# Designing a minibinder against a Haematospirillum UspA domain protein

The target is a UspA (universal stress protein A) domain-containing protein from Haematospirillum, and the sequence used here may be just one domain of it.

Target sequence: MASFLALMKRLMGIKRPPPLASNPTSALPACTIRGENGLRGFLVLIDETPEIQAVIRYVAWRAYNEAARITLLSVAPSSEQTDWIFVGSRIRYDSVQQAEERLQRAAAEIHRISGVFSQLILREGDTLQEVLSVLDEYRDITIMVTASRPHGEGMAPLIQAVTATSLPVPVTIIPGFLTPVDIDALC

The site lies mainly toward the target's C-terminus and takes in a strand, short helices and their connecting loops. The binder has 66 residues.

Starting design: SDRERGLKALDKAFNIMVDALKEAMKEDGDVDMGSTVYNKKGEVLATLELTFVSKGKIFEMELYIN

The two are predicted to dock like this:
Amino acid sequence: MASFLALMKRLMGIKRPPPLASNPTSALPACTIRGENGLRGFLVLIDETPEIQAVIRYVAWRAYNEAARITLLSVAPSSEQTDWIFVGSRIRYDSVQQAEERLQRAAAEIHRISGVFSQLILREGDTLQEVLSVLDEYRDITIMVTASRPHGEGMAPLIQAVTATSLPVPVTIIPGFLTPVDIDALC
Amino acid sequence: SDRERGLKALDKAFNIMVDALKEAMKEDGDVDMGSTVYNKKGEVLATLELTFVSKGKIFEMELYIN
Repeated sequence: MASFLALMKRLMGIKRPPPLASNPTSALPACTIRGENGLRGFLVLIDETPEIQAVIRYVAWRAYNEAARITLLSVAPSSEQTDWIFVGSRIRYDSVQQAEERLQRAAAEIHRISGVFSQLILREGDTLQEVLSVLDEYRDITIMVTASRPHGEGMAPLIQAVTATSLPVPVTIIPGFLTPVDIDALC
Repeated sequence: SDRERGLKALDKAFNIMVDALKEAMKEDGDVDMGSTVYNKKGEVLATLELTFVSKGKIFEMELYIN
């Protein structure tokens, strides 16, 4: 039962949770200087799951509405079969090409939805390490956006990978069951 | 580890929040929920927040990981 007072507090301003305790967040000094002219910058990790389409639609509208920037990141896995140079080279080439194609399709869909252009970043390596590297390098990024799985199997696959480290930006989680109509209504 | 256990607990909180969101979207309701996990020293490891106001087009489901 949400009371009228709770609604009034929401309409007067969105209350964030208590700021990440000032002391714990001070362990990441670089993350305290983020953004450009007070605008948000979205980072989307592009993958092969169907749920990425909800994220693409969400950021297309939110970036348009807020005049925010969109950065799309795709990480091709490294080939660890260096002893078989011919096989390893072919696997890496196909993997990199597939990652690039996913980036291009995502950027095209975002532009089709809302006319927003995206910055594209293609990396090769470990996904978590490359995400952290991109966040350290591109300080206009202020928030990540990701999807959950549609069957309630947790918040996001990336979150399970961050057991040993912090993230310098918050993560918006788009529930994977949301339809395009739902996304439009939330934006 | 404390971090792994905490994040698994947040997964359970996430599922509860998603159920509340689904109901609120159907009934034009609102949601304001939060969950925080701590380490053994009492320091915040992570916070998950859901805010939804149907009439104001406000939706934020945000995770902070320290």

Binder strand 3 pairs with the target strand at V171 and I173. Binder helix 1 runs from target T163 past M155 to F177. All structures here are computational predictions, and all outcomes come from evaluating their interfaces, with nothing measured.

## Helix 1 and the paired strand

The first design is L10M+F59Q. Binder L10, in helix 1, rests on target M155, while F59, in strand 3, sits against target P175 and L186. The pair is predicted to be very harmful, and no reliable bound arrangement emerges. Putting a polar amide between two nonpolar residues is the likelier problem, though L10M may contribute.

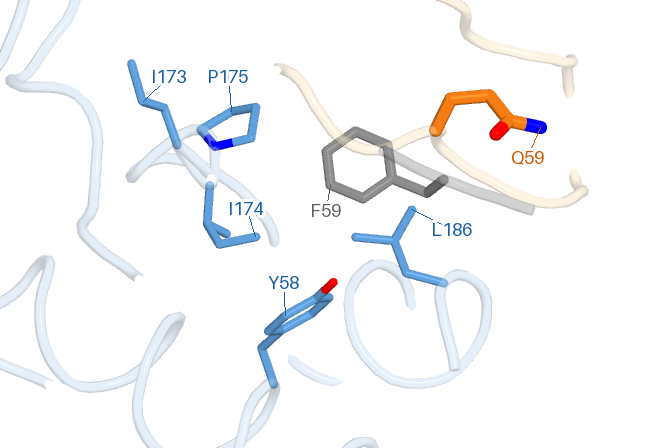
F59Q near target Y58, P175 and L186, with the old side chain gray, the new one orange and target residues blue. The close-ups each come from a single predicted structure, whose polar contacts are dashed; the text follows the consensus of the predictions, so the two can differ.

F59W+L63Y, again made from the start, changes two strand 3 residues. F59 has the contacts just described, and L63 packs against target I159 and I173 while its backbone pairs with V171. This too is predicted to be very harmful, leaving the binder's placement uncertain. Both replacements are larger and add a polar group, so either could fit poorly in a snug hydrophobic space.

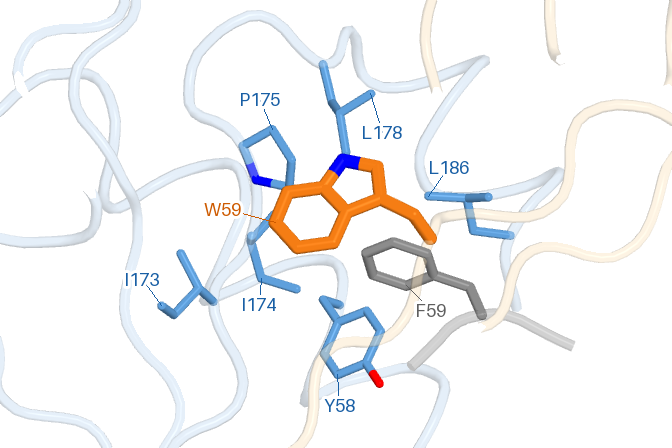
F59W on the earlier design's pose, near target P175, L178 and L186.

In K57Y+M61L, both on strand 3, K57 only grazes target A185, L186 and C187, and M61 makes a backbone hydrogen bond with target I173. The prediction is harmless, with no real gain, so the starting design stays. Y57 reaches target K9, while L61 keeps the backbone bond and packs against target I173 and P175. Backbone pairing needs no particular side chain, which may explain why this hydrophobic exchange is tolerated.

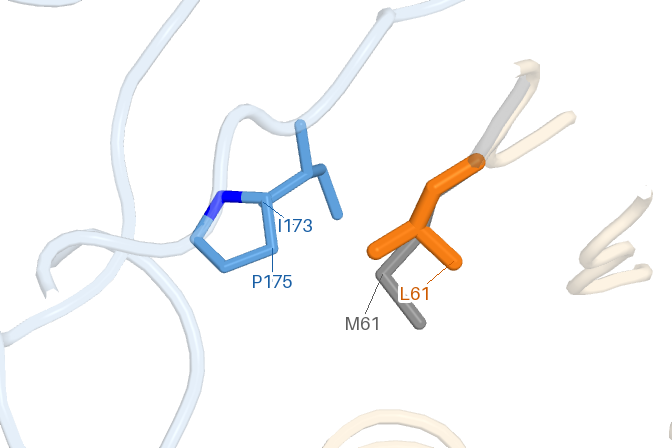
M61L beside target I173 and P175, with the old binder overlaid on the new pose.

R3K+F14D moves to helix 1. R3 hydrogen bonds to the backbone of target T163 and T165, and F14 lies against target S148, G154, M155 and I173. Together they are predicted to be very harmful, and the model cannot settle on a complex. Aspartate probably brings a charge into a sheltered spot while removing the ring's surface. Lysine also lacks arginine's spread of hydrogen bond donors.

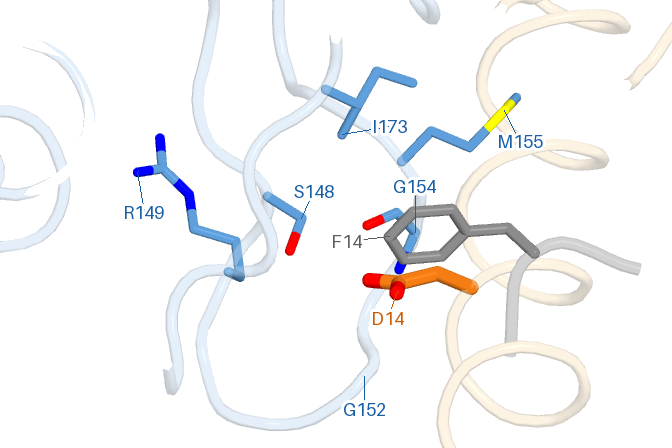
F14D on the earlier design's pose, near target S148, G154, M155 and I173.

K22R+L63R alters the helix residue lying on target F177 and the strand residue touching target I159 and I173. Great harm is predicted, with no dependable docking. K22R preserves the charge and long side chain, so I suspect L63R, which aims a charge at two isoleucines.

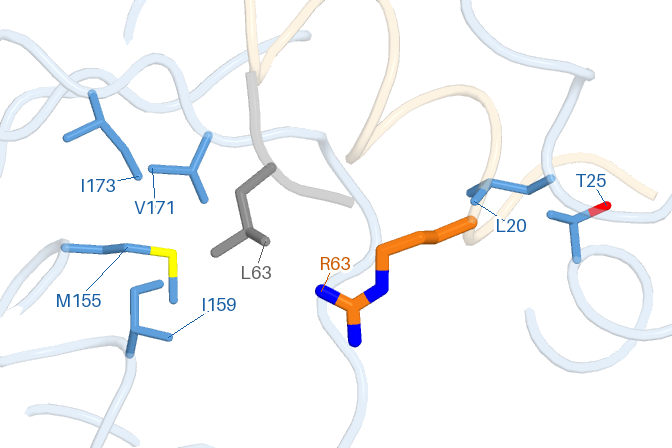
L63R on the earlier design's pose, near target I159, V171 and I173.

## The target's S148 loop and R40

F14Y+E62I changes the helix ring beside target S148, G154, M155 and I173, plus a strand 3 glutamate that forms a salt bridge with target R40. The combination is predicted to be helpful and becomes the best design so far.

Y14 hydrogen bonds to target S148, and I62 trades the salt bridge for packing on target P170. The binder shifts: V18 gains target P175, K57 gains C187 and F59 gains L178, while L63 loses I159. Tyrosine plausibly suits this spot by keeping the ring and offering the serine a partner, and isoleucine suits a strand next to proline's nonpolar ring. Neither substitution can be credited alone.

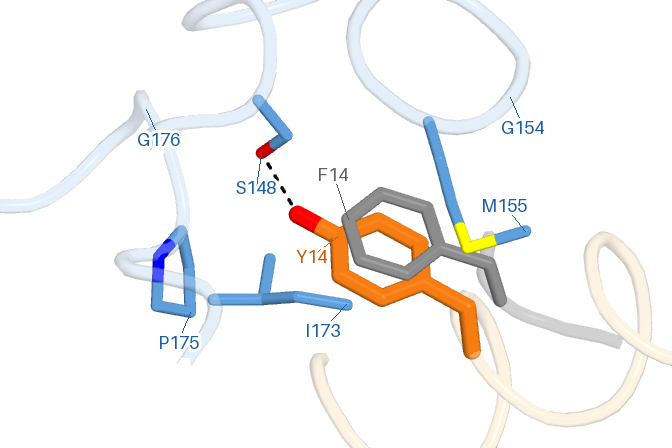
F14Y beside target S148, G154, M155 and I173.

## The end of strand 3 and the neighboring helix

Building on F14Y+E62I, the next design adds L10V+I65E. L10 touches target M155. I65, at the end of strand 3, packs against target V162, T163 and L167 and shares a backbone hydrogen bond with L167. The result is predicted to be very harmful. V10 still reaches M155, but E65 merely brushes target S166, and the shifted binder loses packing at M25, M61 and L63. A carboxylate is probably a poor match for this largely nonpolar patch.

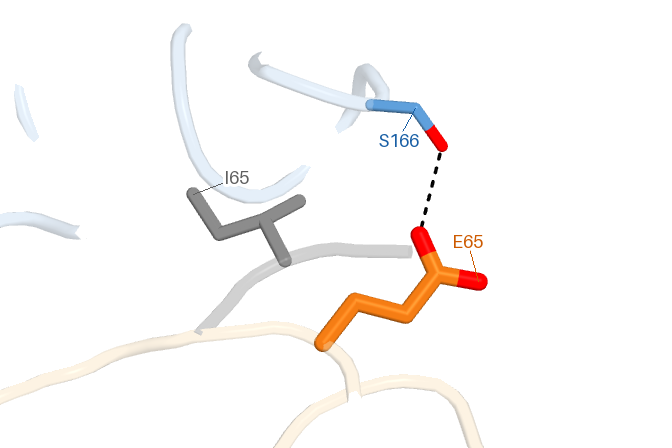
I65E near target S166, with the old binder overlaid on the new pose.

S1K+N66W changes the binder's two ends. S1 has no lasting target contact, and N66 only skims target S166. This design is predicted to be harmful, though less severely. K1 still finds no partner, W66 packs on target P29, and the pose moves. The contacts don't explain the decline.

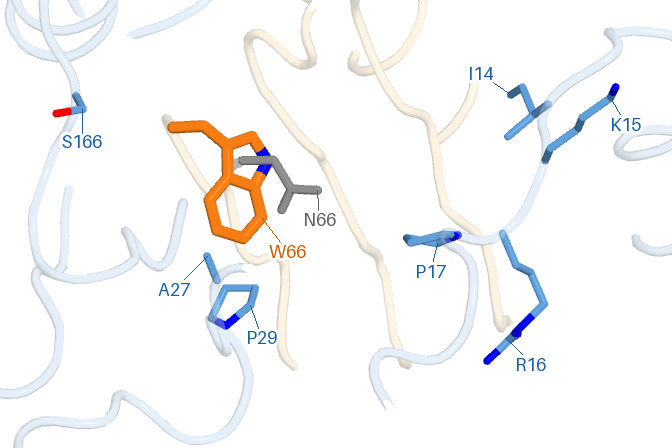
N66W near target A27, P29 and S166.

M25L+I65Q pairs a helix residue that touches target F177, L178 and D182 with the isoleucine on target V162, T163 and L167. The prediction is very harmful. L25 retains only F177, Q65 hydrogen bonds to the backbone of L167 but loses the packing, and V18 slips off target P175. A polar bond seemingly cannot replace the hydrophobic contact at 65, although the shorter side chain at 25 may also cost something.

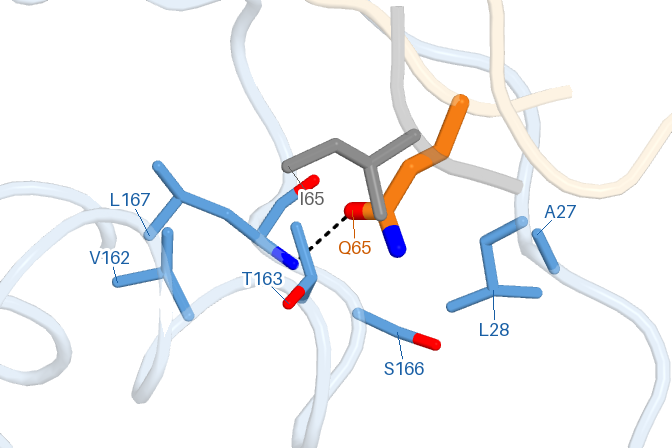
I65Q near target V162, T163 and L167, with the old binder overlaid on the new pose.

In L7V+I65L, helix residue L7 lies only loosely against target M155, Q160 and T163, and I65 has the same contacts as before. These substitutions are predicted to be harmless but no better, and they are not kept.

V7 packs on target A156, I159 and Q160. L65 holds V162 and T163 but loses L167, including the backbone bond. As the binder moves, L10 and D11 gain contacts, while Y14 loses packing on target S148, and L21 and M25 leave target F177. Gains and losses appear to cancel. Compared with glutamate and glutamine, leucine suggests that staying nonpolar matters at 65.

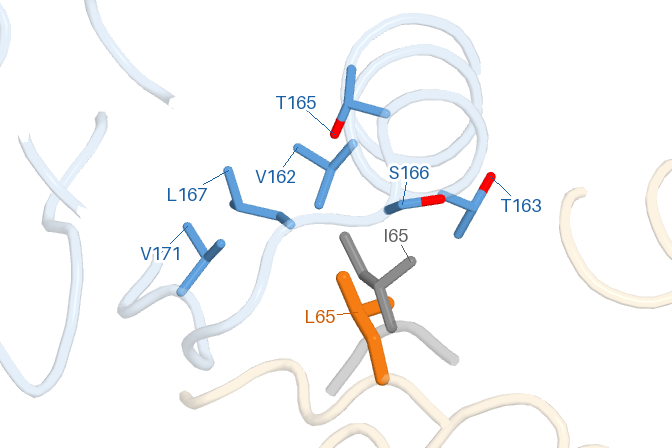
I65L near target V162, T163 and L167.

D11R+E43R reverses two charges. D11, in helix 1, touches target G154 and hydrogen bonds to the backbone of M155, whereas loop residue E43 makes no regular contact. The reversals are predicted to be very harmful. R11 hardly reaches M155, R43 remains unengaged, and I65 loses its backbone bond to target L167 as the pose shifts. Aspartate can accept a hydrogen bond from a backbone NH and arginine's side chain cannot, which makes D11R the likelier cause.

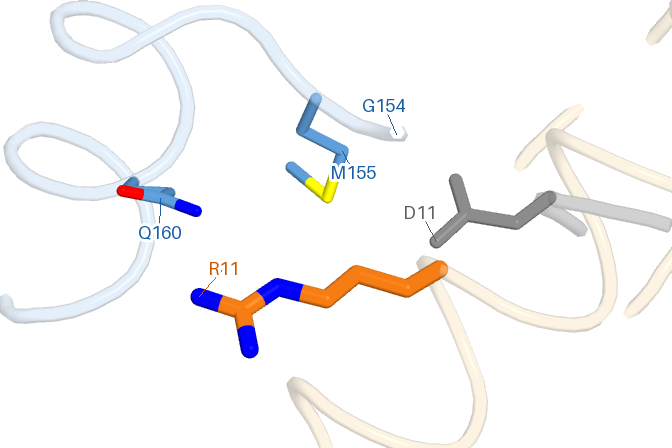
D11R near target G154, M155 and Q160.

A46G+I65V shrinks two side chains. A46, in strand 2, has no consistent target contact, and I65 still sits on target V162, T163 and L167. Predicted to be helpful, this pair joins F14Y+E62I in the best design so far.

V65 keeps V162, L167 and the backbone bond, while G46 stays clear of the target. In the adjusted pose, R3 hydrogen bonds to the backbone of target V162, E4 meets target T163, and L48 packs on target M155. Binder E60 is no longer close to the like charge of target E66, though M61 loses target P175. Valine is nonpolar and favors strands, and its smaller size may let the binder settle better. Glycine could also contribute to that adjustment.

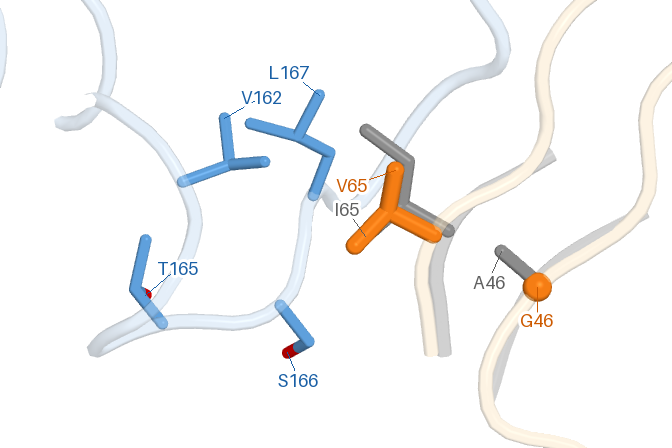
I65V and A46G with target V162, T165, S166 and L167, the old binder overlaid on the new pose.

## Strand 2 and the interface rim

On this updated binder, L48T+K57Y changes the strand 2 leucine on target M155 and the lysine now touching target C187. The design is predicted to be very harmful, and no trustworthy pose is found. K57Y was tolerated earlier alongside M61L, which points toward L48T and its smaller, more polar side chain. The binder has changed since then, so that inference is tentative.

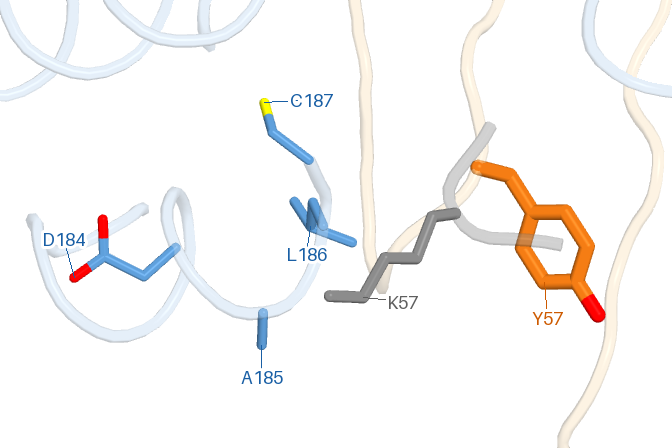
K57Y on the earlier design's pose, near target A185, L186 and C187.

N15D+F52Y involves a helix residue with no persistent contact and a strand 2 ring on target L186. The pair is predicted to be harmless, without enough benefit to keep. D15 just reaches target G154, and Y52 stays on L186. Elsewhere, Y14 gains target I173 and V18 loses target P175. The ring probably does the work at 52, with room to spare for a hydroxyl.

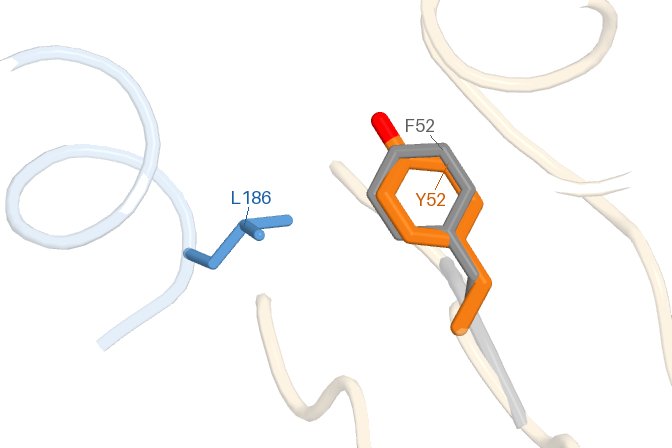
F52Y beside target L186.

With L48F+E60N, the residues replaced are the leucine on target M155 and a strand 3 glutamate now forming a salt bridge with target R40. A very harmful effect is predicted, and the complex cannot be modelled with confidence. Phenylalanine may crowd M155, and asparagine gives up the charge pairing. Either could be responsible.

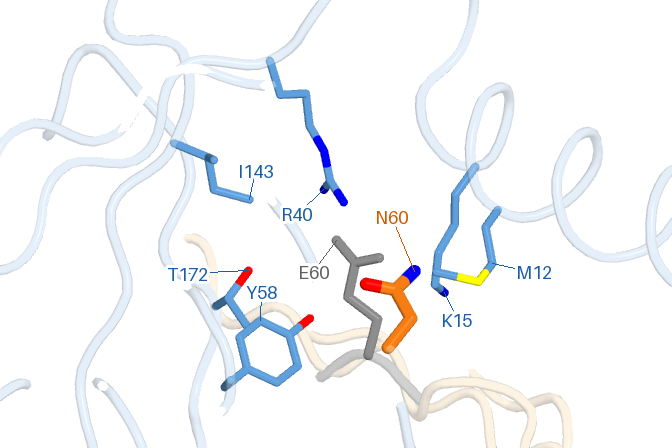
E60N on the earlier design's pose, near target R40, Y58 and T172.

L7R+L50F changes L7, which lightly touches target I159, V162 and T163, and strand 2 residue L50, which has no stable target contact. These are predicted to be very harmful as well, with no convincing bound state. Valine was tolerated at 7, but arginine brings bulk and charge to a mostly nonpolar surface. F50 might instead disturb the binder's own packing.

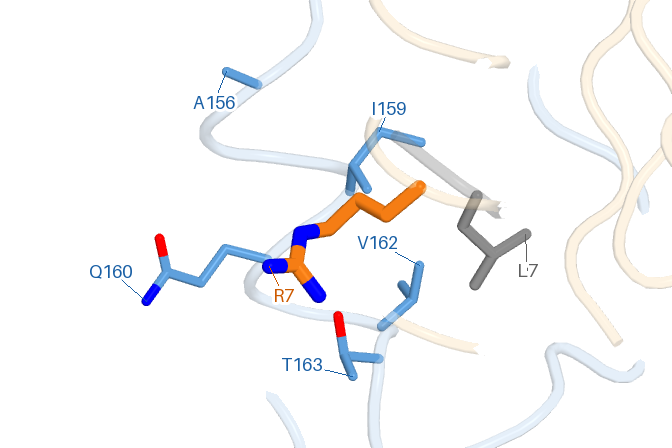
L7R on the earlier design's pose, near target I159, V162 and T163.

## The whole interface

The best design overall carries F14Y+A46G+E62I+I65V. It is predicted to improve on the start, and its interface is modelled with confidence.

Final sequence: SDRERGLKALDKAYNIMVDALKEAMKEDGDVDMGSTVYNKKGEVLGTLELTFVSKGKIFEMILYVN

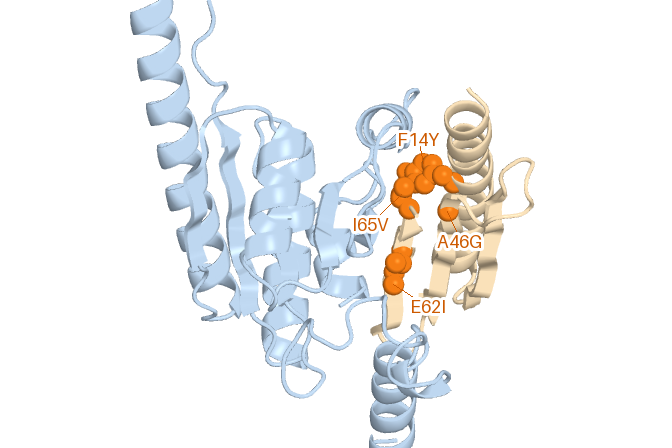
The final complex, with the target pale blue, the binder pale orange and side chains that differ from the start as orange spheres.

Since every design changes two residues, preferences at single positions remain inferences. The predictions favor a binder strand that pairs through M61, L63 and V65 with target I173, V171 and L167 and presents nonpolar side chains there. Methionine or leucine works at 61, leucine is preferred at 63, and valine, isoleucine or leucine fits at 65. They also favor phenylalanine at 59 against target P175 and L186, phenylalanine or tyrosine at 52, and leucine at 48 on target M155. Along the helix, V18, K22 and M25 cover target F177 and L178.

The favored polar contacts are binder Y14 to target S148, D11 to the M155 backbone, R3 to the backbone around T163, and E60 to R40. Position 62 can give up its salt bridge for an isoleucine. The predictions argue against charged or amide side chains on the hydrophobic contacts at 14, 59, 63 and 65, arginine at 7 or 11, and bulkier rings at 48, 59 or 63.